Substitutions in a minibinder against a DUF4252 protein

The target is a DUF4252 domain-containing protein from Cytophagales, possibly one domain of it. The site is largely helical, with hydrophobic side chains lying among glutamines and a few charges.

Target sequence: MKKLLLVWVACLLLITTYAQNAKEAIKQFNAYSQLVLEKQFDKALDHVHEGIFEIAPREQMKAILEQTLNNDMMEVEMSMPEVQGVSAIKKIENTHYLKFISKNIVKMRFSTQAIGEGEAAINQVKQGLVAQFGEANVAYDNTTRFFSVTAVKPVIATSVDKKDWKFVTIDSEQLIPMLEKFIPKEILDLKVD

The starting binder had 63 residues, with two helices and their connecting loop facing the site: ETIDKVETFIAFLDMLIEEPENPIKYMHDNGGLPKGLIKFFEDLVEFLKRIKKEYQEKLAAMQ

Predicted starting complex, target first:
């Protein structure tokens, strides 16, 4: 009787600890996403897996992010991500891996200098976004003049100690061969939805 | 920096510039997008090509 109760309590503690470790990774992903949303790119890059900087130097990544997300032509706003399909933590050698789906809304408002005014120009931009992202993933708000695009991306979180987590966002399948240099193929091939 | 890292970054820049997903080619092929938006993407590609040229020159000097 008493020994069986201790086994059940230990199992509950193990389940709670596992769930807490996955929640810590997601908490840190949200902190990273907040820094990107605030355009604090130096601080955001501290949360990126260091293997990324073997592909692209940190200062060049910062310059590309600034050129893309911080310009006069297009105002970009991003929602906080919705995290889906969180995998179990897998340990491979000395590193722990977690994979999930990040879904967020990217809002874009183009300057009137960039697209002009009127319904025809708005429809041209909308059709371009629909062709790229699909009709179900594109909306336009007449009041604010924001286009909204739903972005869905796989994310890999890595940690040696399950306390400090670093992230790799898979923005394109073309990145996968480059990621194979420092992310195990088992993790890259892991299906999450 | 090593030759392998410089070559890897050049390949990464090519991935960003090229494509079938190249936004400039898409806009020209689908026609009628606003000239200011086309210029924005042209400026982005020119920015990436400038970085690529710098690293191609670095690679040549290492060999």

All structures and outcomes here were computed, and none was measured. A script chose the substitutions, each time working from the running best, initially the starting binder.

Trial 1 combined p.Lys5Ala, p.Leu16Phe and p.Leu48Phe. The lysine had formed a salt bridge with target Glu54, and both leucines had touched target Ile64. The result was a predicted loss. Only Phe48 kept its contact, so the missing bridge or a poor fit at position 16 may have contributed.

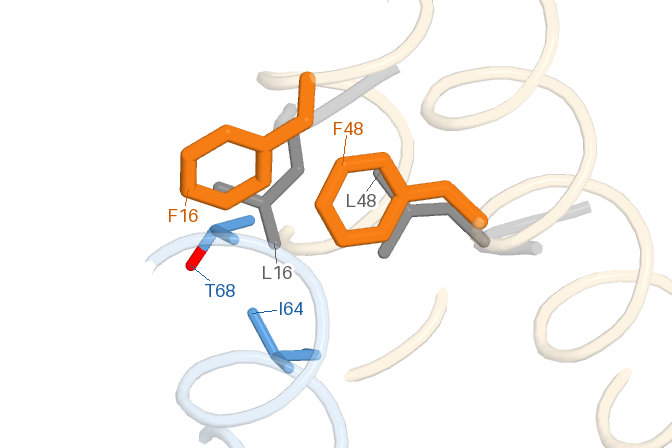
p.Leu48Phe and p.Leu16Phe near target Ile64 and Thr68, with old side chains gray, new ones orange and target residues blue. Throughout, dashed lines are the polar contacts of just the one model drawn; the text follows the consensus of the predictions, so the two can differ.

Trial 2 paired p.Phe9Ser, where the ring lay against target Ala56, Pro57 and Gln60, with p.Leu44Ser, where the leucine grazed target Gln67 and Thr68. A large predicted loss followed, and the binder could not be placed reliably. Small polar serines probably left too little hydrophobic surface.

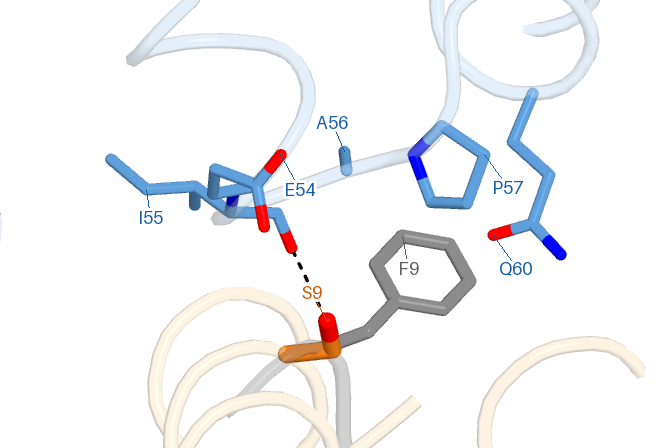
p.Phe9Ser beside target Ala56, Pro57 and Gln60.

Trial 3 brought p.Lys5Glu at the salt bridge, p.Gly32Phe in the loop skimming target Gln124, and p.Phe47Trp over target Ala63, Ile64 and Gln67. The prediction was essentially unchanged. Glu5 faced a like charge, Phe32 reached target Gln124 and Val125, and Trp47 kept the old contacts while binder Leu48 left Ile64. These effects may have cancelled.

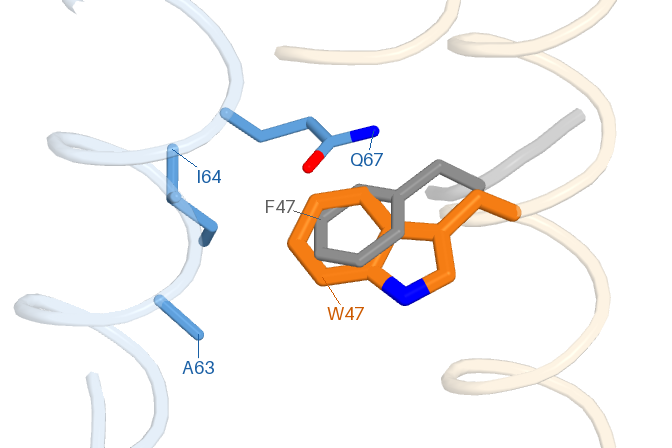
p.Phe47Trp against target Ala63, Ile64 and Gln67.

In trial 4, p.Asp4Glu, p.Met15Ser and p.Tyr26Val changed residues that had, respectively, brushed target Lys181, covered Gln174 and Leu175, and rested on Gly128 and Ala131. This gave a predicted loss. Glu4 remained marginal, Ser15 hardly reached its partners, and Val26 met target Gln127 and Ala131. The shortened side chains presumably buried less surface.

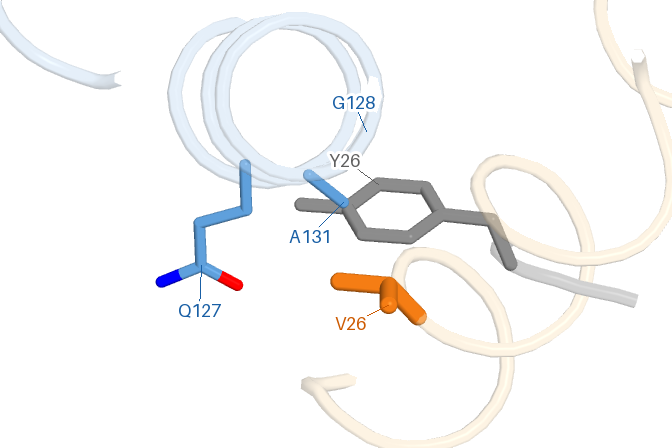
p.Tyr26Val near target Gln127, Gly128 and Ala131, with the old binder overlaid on the new pose.

Trial 5 made p.Phe9Trp beside target Pro57, p.Ala11Ser at the fringe of target Met178, and p.Phe40Tyr on target Asn71, Met73 and Met74. It came out as a predicted loss. Trp9 spread onto target Ile55 and Ile64, Ser11 made no lasting contact, and Tyr40 left Met74 but hydrogen-bonded to the target's Thr68 backbone. Binder Thr8 lost its hydrogen bond to target Lys181, and binder Phe12 left target Met61, suggesting that added bulk shifted the first helix.

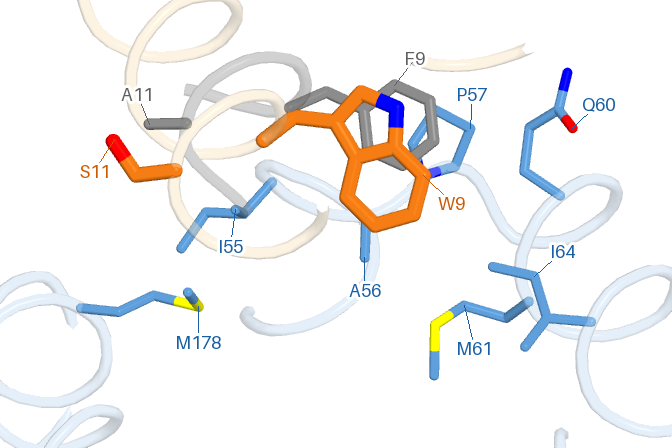
p.Phe9Trp and p.Ala11Ser near target Ile55, Pro57, Ile64 and Met178.

Trial 6 joined p.Leu16Phe, at the contact with target Ile64, to p.Tyr55Asn, where the ring leaned on target Gln60. There was a predicted loss. Phe16 found no stable partner and the short Asn55 scarcely reached Gln60, so either could have been responsible.

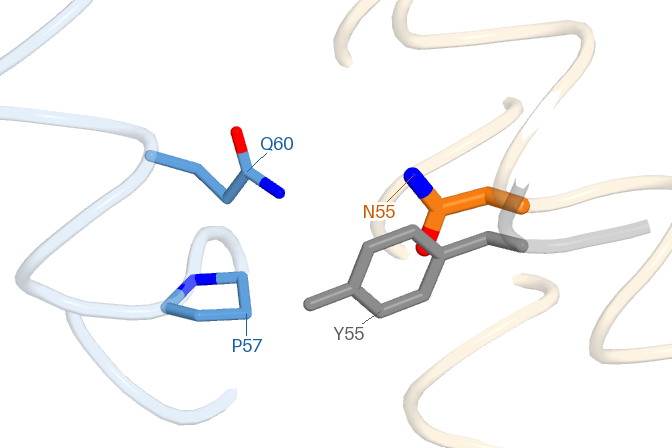
p.Tyr55Asn near target Pro57 and Gln60.

Trial 7 comprised p.Thr8Leu, p.Phe12Val and p.Phe47Gln. The threonine had touched target Ile55 and hydrogen-bonded to Lys181. Binder Phe12 had nestled among target Ile55, Ala56, Met61, Leu175 and Met178, and binder Phe47 had covered target Ile64 and its neighbours. The predicted loss was large, leaving no trustworthy pose. Removing both rings and the hydroxyl probably weakened both helices' hold.

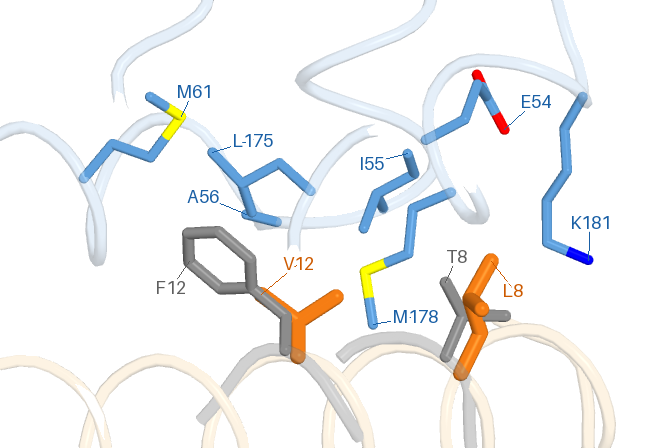
p.Phe12Val and p.Thr8Leu among target Ile55, Met61, Leu175, Met178 and Lys181.

Trial 8 introduced p.Phe12Leu in that hydrophobic pocket, p.Gly32Phe near target Gln124, and p.Pro34Leu, where proline touched target Ile115 and Val125. A large predicted gain made this the running best. Leu12 retained only target Ile55 and Met178, while Phe32 lay on target Gln124 and Gln127, and Leu34 on Ile115 and Ala121. Better loop packing seems the likely source, although no substitution was isolated.

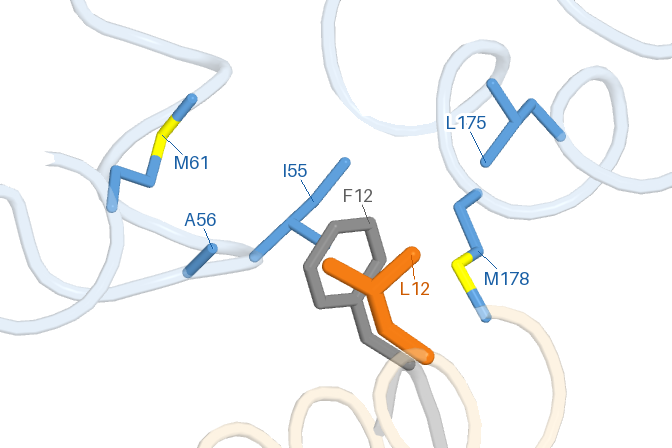
p.Phe12Leu among target Ile55, Ala56, Met61, Leu175 and Met178.

On this background, trial 9 tested p.Leu16Phe, where leucine now only grazed target Ile64, and p.Phe40Leu, where the ring touched target Asn71 and Met73. The pair produced a predicted loss. Phe16 did reach Ile64, but Leu40 kept only Met73, and binder Leu34 slipped off target Ile115. The smaller residue 40 may have supported the loop less well.

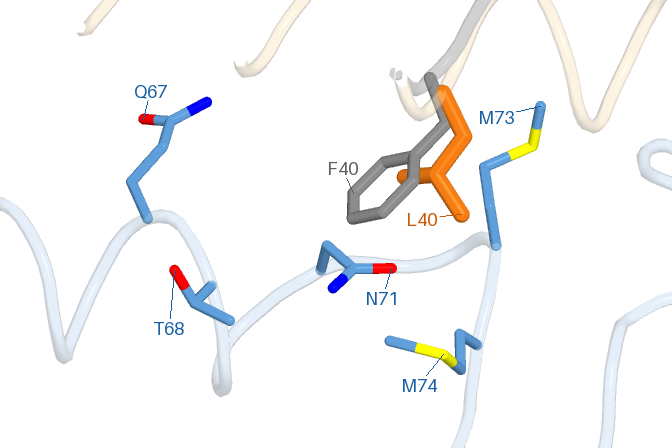
p.Phe40Leu near target Asn71, Met73 and Met74.

Trial 10 applied p.Leu34Asn at the contact with target Ile115 and Ala121, and p.Tyr55Lys at that with target Pro57 and Gln60. The outcome was a large predicted loss, with the binder's position uncertain. An amide would suit the loop's nonpolar partners poorly, and lysine lacks tyrosine's flat packing face.

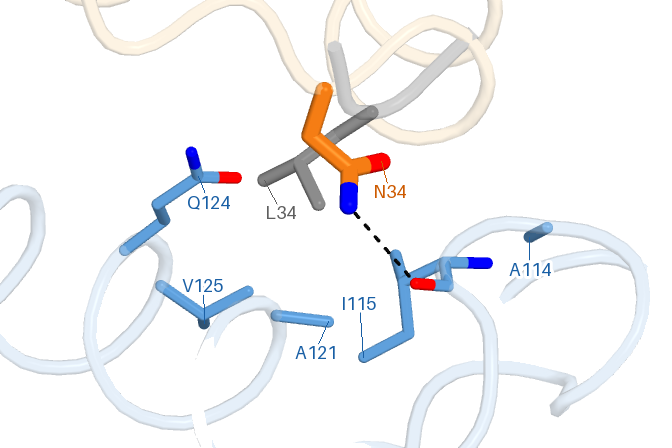
p.Leu34Asn near target Ile115, Ala121 and Val125.

Trial 11 combined p.Leu12Phe, where leucine touched target Ile55 and Met178, with p.Leu33Lys, at the edge of target Gln124. This yielded a predicted gain and became the running best. Phe12 recovered target Ala56, Met61 and Leu175, and binder Leu16 settled back on target Ile64. Lys33 stayed peripheral, so a better-filled pocket is the more plausible explanation.

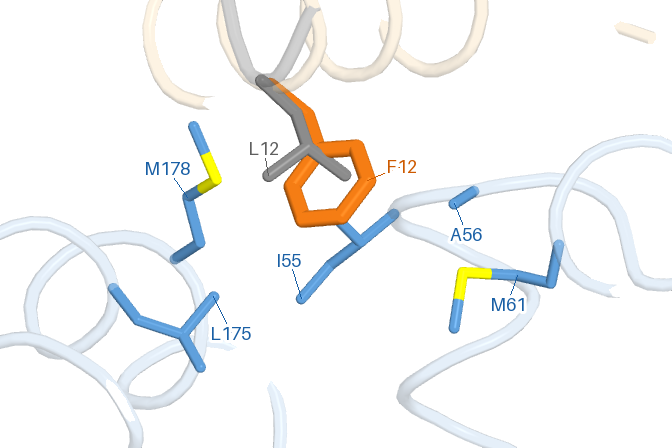
p.Leu12Phe among target Ile55, Ala56, Met61, Leu175 and Met178.

Trial 12 revisited p.Lys5Glu, at the bridge to target Glu54, and p.Phe47Trp, over target Ala63, Ile64 and Gln67. Together they gave a predicted loss. Glu5 sat near a like charge. Trp47 held its contacts, but binder Leu44 and Leu48 lost target Gln67 and Ile64 respectively, as though the larger ring propped the helix away.

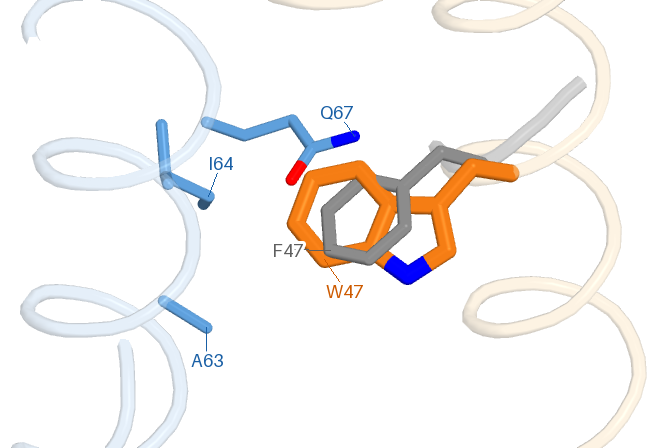
p.Phe47Trp beside target Ala63, Ile64 and Gln67.

Trial 13 paired p.Glu1Met, at a terminus without lasting target contact, with p.Lys5Glu, again at the bridge. The prediction held level, and the running best stayed. Met1 touched target Pro57, while Glu5 remained close to target Glu54. Either the bridge mattered little or the new packing compensated.

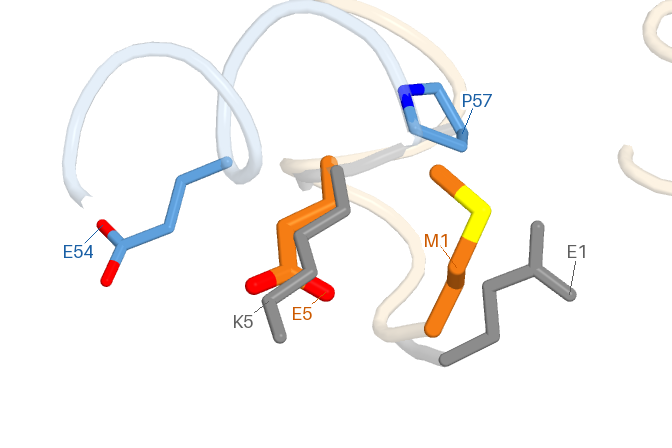
p.Lys5Glu and p.Glu1Met near target Glu54 and Pro57.

Trial 14 took p.Lys5Glu and p.Phe47Trp, at the same contacts, with p.Met15Ile, where methionine lay on target Gln174 and Leu175. A predicted loss resulted. Glu5 hardly met target Glu54, Ile15 added target Met178, and new hydrogen bonds formed to target Gln174 and Gln124. However, binder Leu44, Leu48 and Tyr55 lost their packing, again suggesting that Trp47 displaced the second helix.

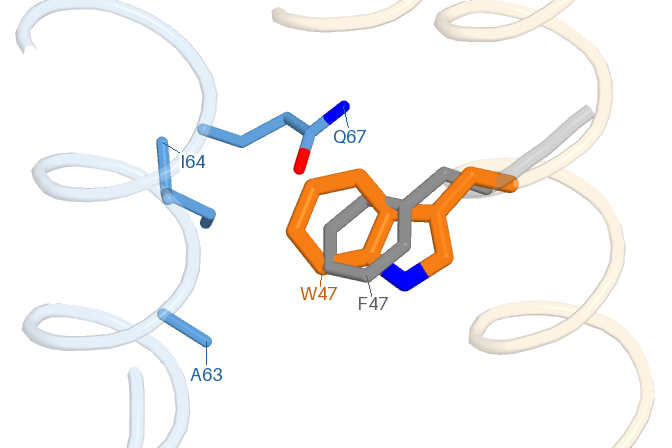
p.Phe47Trp over target Ala63, Ile64 and Gln67.

Trial 15 made p.Thr8Gln, at the contact with target Ile55 and Lys181, and p.Phe47Ala, over target Ala63, Ile64 and Gln67. The predicted loss was large. Gln8 preserved the packing and hydrogen bond, whereas Ala47 merely brushed Gln67 and binder Leu16 left Ile64. That points to the missing ring.

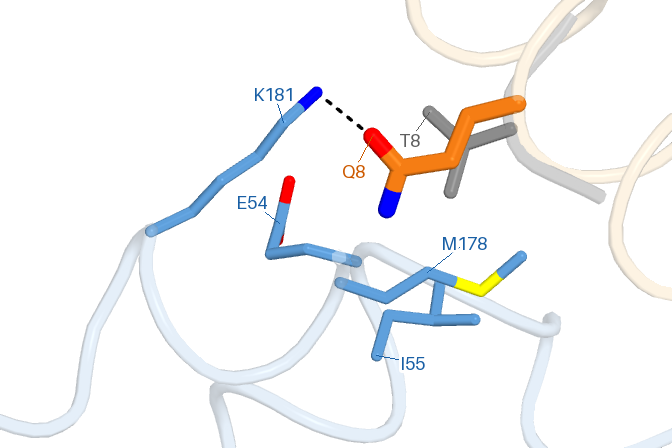
p.Thr8Gln near target Ile55, Met178 and Lys181.

Trial 16 combined p.Phe9Met, p.Tyr26Ala and p.Lys35Trp. The old residues had, respectively, covered target Ala56, Pro57 and Gln60, rested on Gly128 and Ala131, and skimmed Ala114. A large predicted loss ensued, without a dependable pose. Losing two aromatic contacts could explain it, as could crowding by the tryptophan.

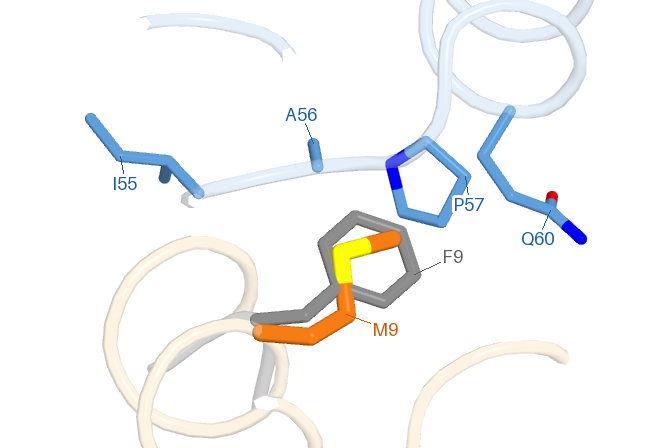
p.Phe9Met beside target Ala56, Pro57 and Gln60.

The best design overall came from trial 11. It carried p.Gly32Phe, p.Leu33Lys and p.Pro34Leu, and showed a large predicted gain over the start, with a confidently modelled interface.

Final sequence: ETIDKVETFIAFLDMLIEEPENPIKYMHDNGFKLKGLIKFFEDLVEFLKRIKKEYQEKLAAMQ

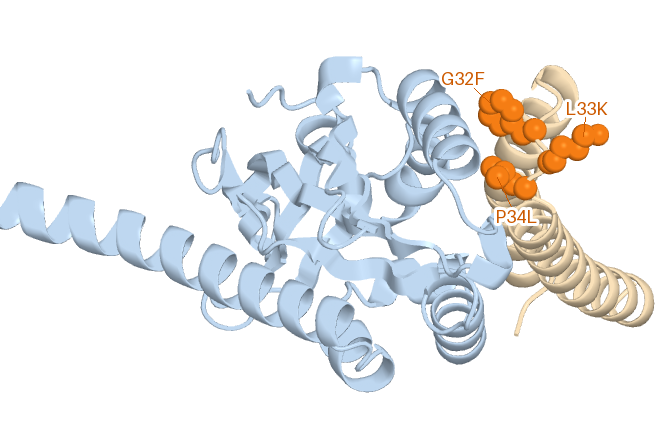
The final complex, with the target pale blue, the binder pale orange and side chains differing from the start as orange spheres.

For this target, the predictions favor hydrophobic packing from both helices and the loop, although every substitution was judged in combination. On the binder's first helix, they favor Phe9 against target Pro57, Phe12 in the pocket around target Met61 and Met178, and Tyr26 over target Gly128. In the loop, they favor an aromatic residue at 32 against target Gln124 and Gln127, together with an aliphatic one at 34 against target Ile115. On the second helix, they favor Phe40 on target Met73, Phe47 over target Ile64, and Tyr55 on target Gln60.

Binder Gly36 and Leu37, which formed backbone hydrogen bonds with target Ala114, were never varied. The best design also kept a hydrogen-bonding residue at 8 for target Lys181, and lysine at 5, though its salt bridge appeared negotiable. The predictions argue against small or polar replacements at the main packing positions, and against extra bulk at 9, 16 or 47, which never accompanied a predicted gain.